Antibody variants against a DUF7832 protein

The target is a DUF7832 domain-containing protein from Alcaligenes, possibly just one domain of it. Its sequence is: MKTHTDPVKYDAVDWHVGGDYPSDLGPQGGRTHIGMYLAWLVEKGLLANAFMDRYPNEVRQCRDHMIKGSQLLQECCDDVLVSEDMSEQGKAFSDFYYDELYLDDYVDTLDDEVLPSIYHVPDDWDSYETLRPVLEQRYQHWRQEQGLDD

The site is largely helical, with a strand and an adjoining loop, and mixes acidic side chains with aromatic and aliphatic ones.

The starting binder is an antibody Fv: VH: EVQLVQSGAEVKKPGESLKISCKGSGYTSRNDIIGWVRQMPGKGLEWMGDILAFFNNITYSEKFKVQVTISADKSISTAYLQWSSLKASDTAMYYCARIDLQLMEGGAQVLAYWGQGTLVTVSS VL: DIVMTQTPLSLSVTPGQPASISCRSSQSLLYDGTDNLLHWYLQKPGQSPQLLIYKASNRASGVPDRFSGSGSGTDFTLKISRVEAEDVGVYYCSQSLTVQITFGQGTKVEIK

Here is the predicted structure of the unmutated complex.
């Protein structure tokens, strides 16, 4: 495990593209699951102040569902989900949730046996809204376990 | 601590099938890439391929692509390497290794943690 | 595939003396203008390989500072400032610029 002082990469598009990655998808298919998490961080206000100050229009557009989280990831995050772009609470939750539980919840919520792969989940707001309550429930439970309910 | 524990040594005959395993522990990330490396007796290291287990995303070495199958069971954090029909030339030590994703850039793979190896002996 | 060529293939060193191993790639390993995706591994007798150096010059955790890596593009060097008995083994360079990972043929380091 890296020290608390080192940046943590939780995910990156480059980790997925290549090998048996579906030849019918461009890099966009690797953005979908990361982008939905990022959109939720935007909605919960869990981004670093420095990030929001650098990209205020893009964050607002994502919050208002004018751009997708995958677009924010590509345009403002260099296709990497990294701790430096998160607030302290965002980092703490993502350390707990993203590596162990998020991908299971994503698959359990959005995968469909008719899809050729999990990378083929539609990158749309309907899919996000199906996922969002799951993320919210996980976040609220985590806050209770950490004594953060005030 | 990250640990990779491989299945035990195998003595097989040509034409038999074989599946060896690599079980990971000491980490919790679902983004997990396990690679396989062959070392023939007295020879160097050869990368065979790897798997991003949760997504079942496999990359094969062109040399090994039709000779072996790489797979994983993500529910038990285990990667597999298998042959449908062994040859005497498959006699070798086989290592698994875990990629350090924090160091990965542009698809680069650093084999940071290694299993103990599985010796496969194929003789008639 | 990117061919990795190591020299020498065998090296016999008096304890306490320096050692130097060269690795040459058939094409540049420079990624994004800054990182060389060249790594060094050590396989001690009877053991699994272990990572020594990543991205040409960064020591892996727990690796003594007598090990250093340098080079860029196609030409890379691993140096051991003062060889100790525990440094015996086979050293491999490896590139990961492409998905087709390749290793050098290895350099055996022995104590004389």
């Amino acid at each position: 495990m890296k020290t608390h002082t080192d940046p943590v990469k939780y995910d990156a598009v480059d980790w997925h593209v290549g090998g048996d990655y579906p030849s019918d998808l461009g890099p966009q298919g690797g953005r979908t699951h990361i982008g939905m998490y990022l959109a939720w961080l935007v909605e919960k206000g869990l981004l670093a102040n420095a990030f929001m100050d650098r990209y205020p229009n893009e964050v607002r557009q994502c919050r208002d569902h004018m751009i997708k989280g995958s677009q924010l990831l590509q345009e403002c995050c260099d296709d990497v989900l990294v701790s430096e772009d998160m607030s302290e609470q965002g980092k703490a939750f993502s350390d707990f949730y993203y590596d162990e539980l998020y991908l299971d919840d994503y698959v359990d919520t959005l995968d469909d046996e008719v899809l050729p792969s999990i990378y083929h989940v539609p990158d749309d707001w309907d899919s996000y809204e199906t996922l969002r309550p799951v993320l919210e429930q996980r976040y609220q439970h985590w806050r209770q376990e950490q004594g953060l309910d005030d | 601590e990250v640990q990779l524990v491989q299945s035990g040594a195998e003595v097989k005959k040509p034409g038999e099938s074989l599946k060896i395993s690599c079980k990971g522990s000491g980490y919790t990330s679902r983004n997990d890439i396990i690679g396989w490396v062959r070392q023939m007796p007295g020879k160097g290291l050869e990368w065979m391929g790897d798997i991003l287990a949760f997504f079942n995303n496999i990359t094969y070495s062109e040399k090994f692509k039709v000779q072996v199958t790489i797979s994983a069971d993500k529910s038990i954090s285990t990667a597999y390497l298998q042959w449908s029909s062994l040859k005497a030339s498959d006699t070798a030590m086989y290592y698994c290794a875990r990629i350090d994703l924090q160091l990965m850039e542009g698809g680069a793979q650093v084999l940071a943690y290694w299993g103990q190896g599985t010796l496969v002996t194929v003789s008639s | 595939d990117i061919v990795m060529t190591q020299t020498p293939l065998s090296l016999s060193v008096t304890p306490g003396q320096p050692a130097s191993i060269s690795c040459r790639s058939s094409q540049s390993l420079l990624y994004d203008g800054t990182d060389n995706l060249l790594h060094w591994y050590l396989q001690k007798p009877g053991q699994s390989p272990q990572l020594l150096i990543y991205k040409a010059s960064n020591r892996a955790s727990g690796v003594p500072d007598r090990f250093s890596g340098s080079g860029s593009g196609t030409d890379f060097t691993l140096k051991i400032s003062r060889v100790e008995a525990e440094d015996v083994g086979v050293y491999y360079c490896s590139q990961s610029l492409t998905v087709q990972i390749t290793f050098g043929q290895g350099t055996k380091v022995e104590i004389k």

Residues are numbered sequentially along each chain, not by an antibody scheme. All structures and binding outcomes here are computer predictions, not measurements. Each round mutates the best design so far, the incumbent, and is judged against it.

1. What does heavy-chain Phe55Asn do? Result: predicted binding is greatly reduced, and the starting design stays. This CDR-H2 phenylalanine nestles among the target's His16, His33, Leu103, Ile118 and Tyr119. With asparagine, no reliable pose emerges, probably because a small polar amide cannot replace the ring's broad hydrophobic surface.

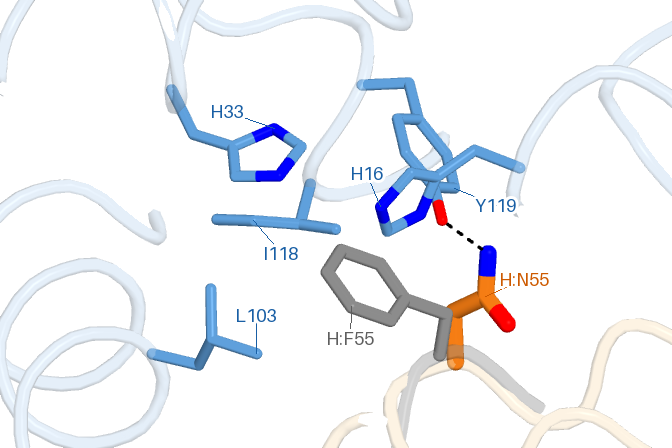
Heavy-chain Phe55Asn, with the old side chain gray, the new one orange, and target His16, His33, Leu103, Ile118 and Tyr119 blue. Each close-up shows one of several predicted models, with close polar atoms joined by dashes; a bond that most other predictions lack is treated as absent in the text.

2. How do heavy-chain Phe54Leu and Met104Phe fare together? Result: the pair comes out far behind in the prediction and is dropped. In the incumbent, Phe54 lies against target Leu103, Asp104 and Val107, and Met104 against target Trp15. The variant cannot be placed with confidence. Leucine may cover too little, or the new ring may crowd Trp15, but neither mutation is tested alone.

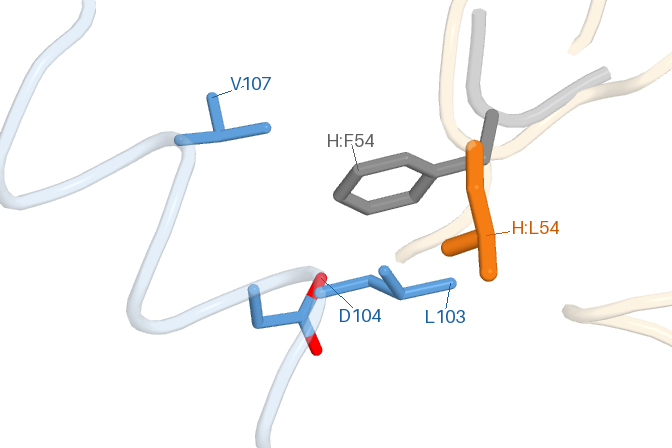
Heavy-chain Phe54Leu beside target Leu103, Asp104 and Val107.

3. What about heavy-chain Gly107Thr, in CDR-H3? Result: it is predicted to improve binding and becomes the incumbent. Glycine has no lasting target contact, while threonine just grazes target Asp14. So light a touch explains little; the branched side chain may also steady the loop.

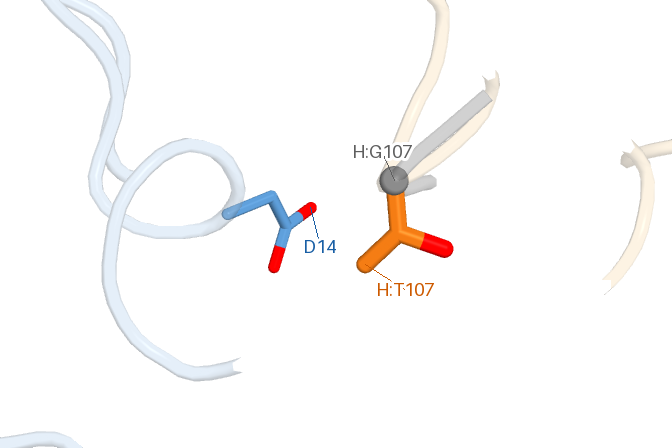
Heavy-chain Gly107Thr near target Asp14.

4. What follows from light-chain Gln100Pro, in CDR-L3? Result: the variant is a better predicted binder and takes over. Neither residue holds a contact with the target, but hydrogen bonds shift elsewhere. Heavy-chain Asn57 trades target Tyr119 for the backbone of Gly18, the heavy-chain Ile58 backbone gains a bond to target Asp20, and heavy-chain Thr59 bonds to the target's Gly19 backbone. Proline's rigidity may act indirectly on neighbouring loops.

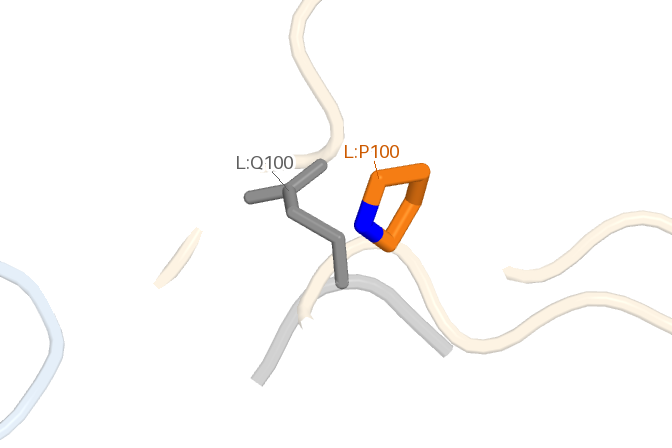
Light-chain Gln100Pro, with no target residue close enough to draw.

5. How does heavy-chain Thr107Tyr compare? Result: predicted binding is reduced, so threonine stays. Tyrosine rests against target Val17 instead of brushing Asp14. Despite that new contact, the bulky ring may suit this loop less well than a compact side chain.

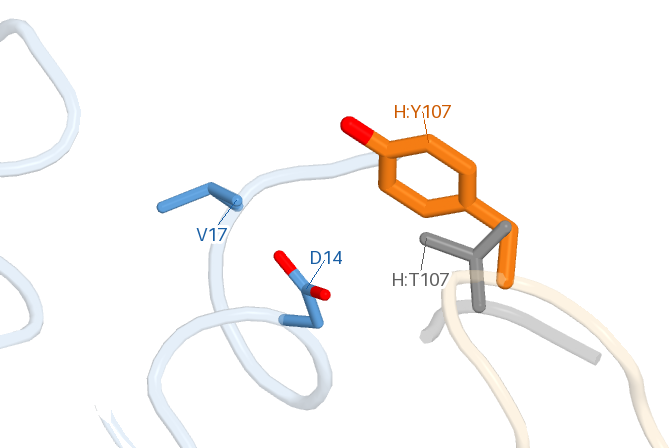
Heavy-chain Thr107Tyr with target Asp14 and Val17.

6. What happens with heavy-chain Asn31Ile plus Phe55Lys? Result: the combination is predicted to be severely damaging and is set aside. No dependable pose is found. Isoleucine cannot make the side-chain hydrogen bonds that Asn31 offers to target Asp11 and the Tyr10 backbone, while lysine would bring a charge into the pocket around target Leu103 and Ile118. Either could contribute.

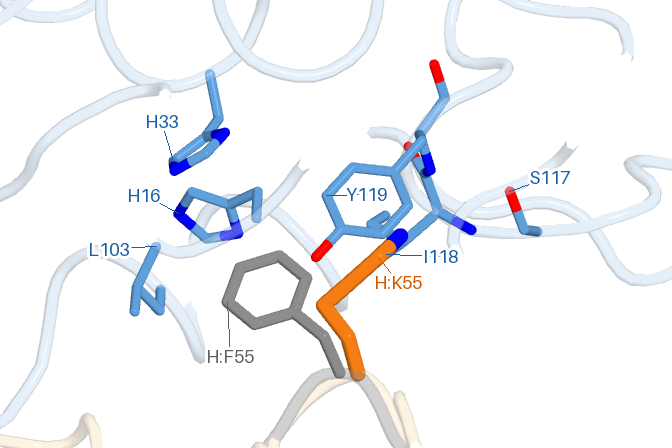
Heavy-chain Phe55Lys laid onto the earlier pose, with target His16, His33, Leu103, Ser117, Ile118 and Tyr119.

7. And heavy-chain Asn31Ser alone, in CDR-H1? Result: it is predicted to impair binding, and asparagine is kept. Serine still touches target Trp15 but loses the hydrogen bonds to Tyr10 and Asp11. The salt bridge from heavy-chain Glu105 to target Lys9 also disappears. Polarity alone seems insufficient here without the amide's reach and geometry.

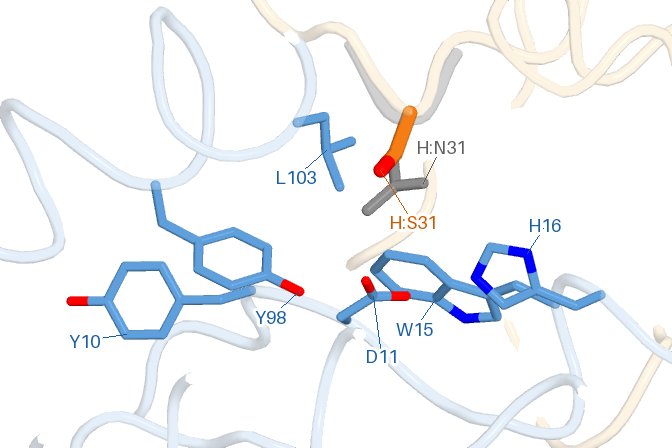
Heavy-chain Asn31Ser among target Tyr10, Asp11, Trp15, His16, Tyr98 and Leu103.

8. Where do heavy-chain Leu52Ile and Leu101Val leave the design? Result: it is a poorer predicted binder, so both leucines stay. The new residues still meet target His16 and Trp15, respectively. However, heavy-chain Asn57 exchanges its hydrogen bonds to the target's Gly18 and Asp20 backbone for a bond to Tyr119, and heavy-chain Thr28 stops leaning on target Glu100. Branching nearer the backbone may nudge the loops, though the mutations' effects cannot be separated.

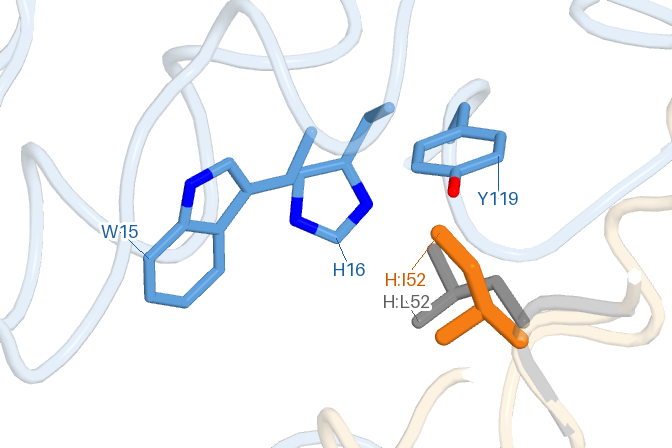
Heavy-chain Leu52Ile with target Trp15, His16 and Tyr119.

9. What is the effect of heavy-chain Ser29Lys? Result: predicted binding is essentially unchanged, and the incumbent stands. Lysine keeps serine's contact with target Asp99 and adds a salt bridge to it. The cost of stripping water from the charges and ordering a flexible side chain may cancel the attraction.

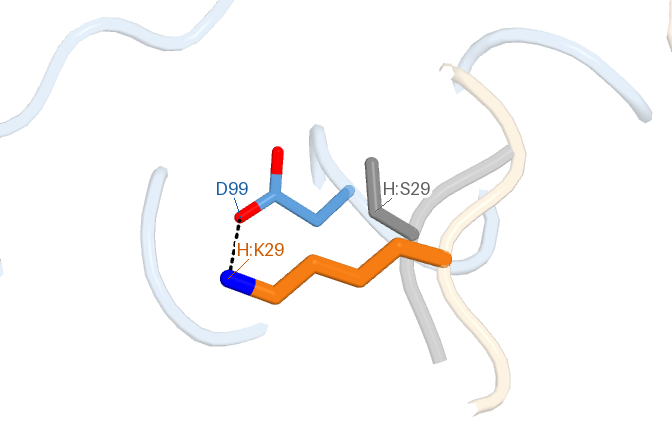
Heavy-chain Ser29Lys beside target Asp99.

10. How about heavy-chain Asn56Ser with Leu101Thr? Result: the pair is predicted to be tolerated, with no clear gain, and is not adopted. Serine skims target Asp20 as asparagine does, and threonine preserves the contact with target Trp15. That hints that position 52 matters more than 101 in round 8, without proving it.

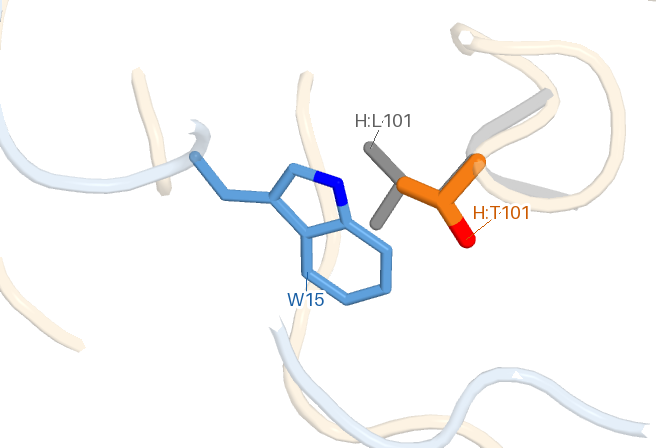
Heavy-chain Leu101Thr beside target Trp15.

11. What comes of heavy-chain Phe55Glu? Result: it falls far behind in the prediction and is discarded. The antibody adopts a different pose. Away from phenylalanine's pocket, glutamate forms a salt bridge with target Lys44, but also touches Glu43 and lies near Glu136, both like charges. As with asparagine and lysine, the original pocket appears to suit a polar replacement poorly.

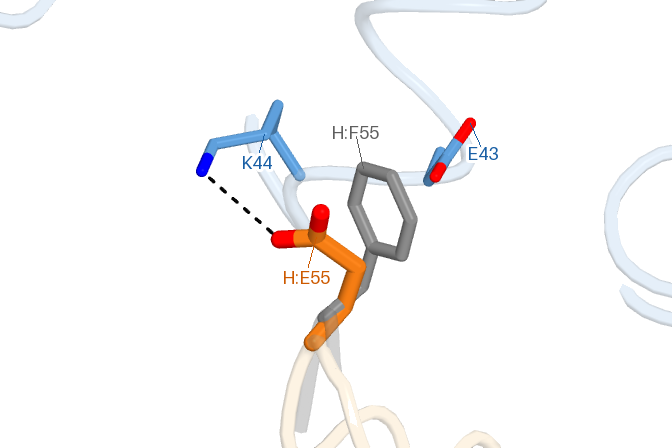
Heavy-chain Phe55Glu, with the old binder laid onto the new pose, near target Glu43 and Lys44.

12. What does heavy-chain Thr28His change? Result: predicted binding stays about level, and threonine remains. Histidine sits against target Glu100 without the hydrogen bond threonine can make, suggesting that this bond contributes little.

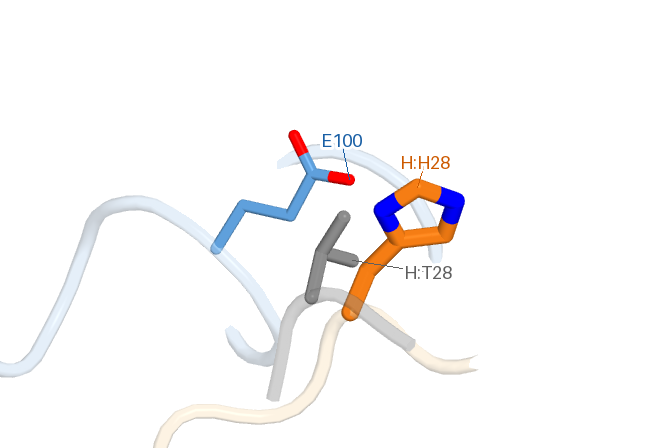
Heavy-chain Thr28His next to target Glu100.

13. And heavy-chain Thr28Ala? Result: it roughly ties with the incumbent in the prediction and is not carried forward. Alanine also touches target Glu100 without the hydrogen bond. Since larger and smaller residues both serve, this position looks permissive.

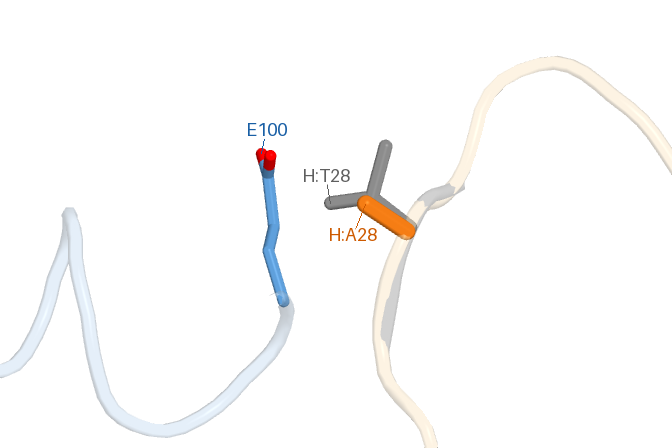
Heavy-chain Thr28Ala next to target Glu100.

14. How does heavy-chain Ala53Ile perform alongside light-chain Asp35Ile? Result: the pair is predicted to be advantageous, and both join the incumbent. Neither position, in CDR-H2 and CDR-L1 respectively, consistently reaches the target before or after. Elsewhere, heavy-chain Arg30 gains contact with target Glu100, while heavy-chain Glu105 loses its salt bridge to target Lys9. Better packing within the antibody is possible, but neither mutation can take individual credit.

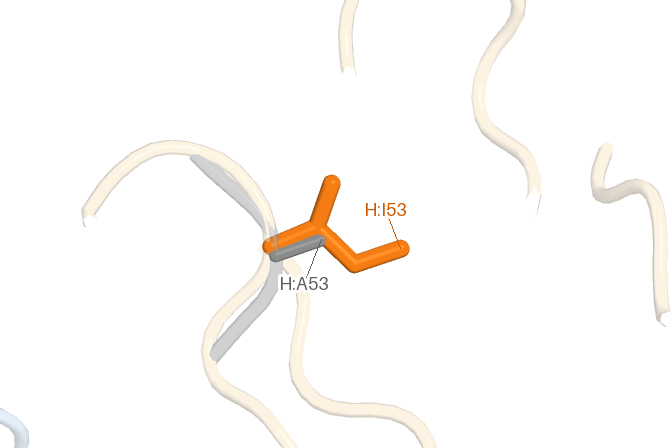
Heavy-chain Ala53Ile, with no target residue near enough to show.

15. What happens with heavy-chain Gln109Lys, in CDR-H3? Result: it comes out ahead in the prediction and becomes the incumbent. Neither side chain engages the target steadily, so contacts do not explain the gain. Longer-range attraction to this acidic target is one possibility.

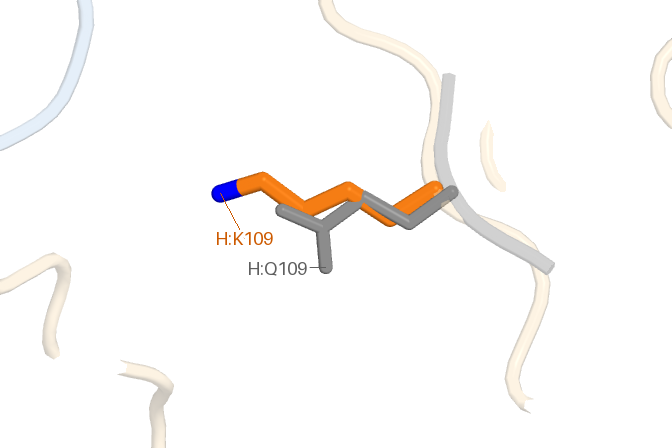
Heavy-chain Gln109Lys, with no target residue close enough to draw.

The best design is the one from round 15, a far better predicted binder than the start, with a confidently modelled interface. It carries heavy-chain Ala53Ile, Gly107Thr and Gln109Lys, plus light-chain Asp35Ile and Gln100Pro.

Its sequence is: VH: EVQLVQSGAEVKKPGESLKISCKGSGYTSRNDIIGWVRQMPGKGLEWMGDILIFFNNITYSEKFKVQVTISADKSISTAYLQWSSLKASDTAMYYCARIDLQLMEGTAKVLAYWGQGTLVTVSS VL: DIVMTQTPLSLSVTPGQPASISCRSSQSLLYDGTINLLHWYLQKPGQSPQLLIYKASNRASGVPDRFSGSGSGTDFTLKISRVEAEDVGVYYCSQSLTVPITFGQGTKVEIK

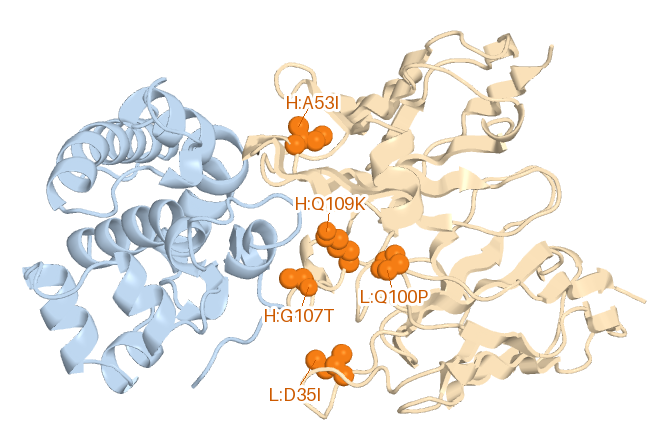
The final complex, with the target pale blue, the binder pale orange and side chains that differ from the start as orange spheres.

What does this target want from a binder? In the models, the heavy chain carries the interface. The predictions favor phenylalanine at heavy-chain 55, filling the pocket between target His16, Leu103 and Tyr119, and asparagine at heavy-chain 31, bonding to the target's strand. Heavy-chain Phe54, Leu52 and Met104 look worth keeping for their hydrophobic contacts, although that evidence comes from paired mutations. Heavy-chain Arg30 pairs with target Asp104, and heavy-chain Asn57 and Ile58 hydrogen-bond to the target's loop, but none of these is varied.

Around that core, the predictions favor compact threonine at heavy-chain 107, lysine at heavy-chain 109, proline at light-chain 100, and isoleucines together at heavy-chain 53 and light-chain 35. They are largely indifferent to the mutations tried at heavy-chain 28 and 29. They argue against polar or charged residues at heavy-chain 55, shortening heavy-chain Asn31 to serine, and a bulky tyrosine at heavy-chain 107.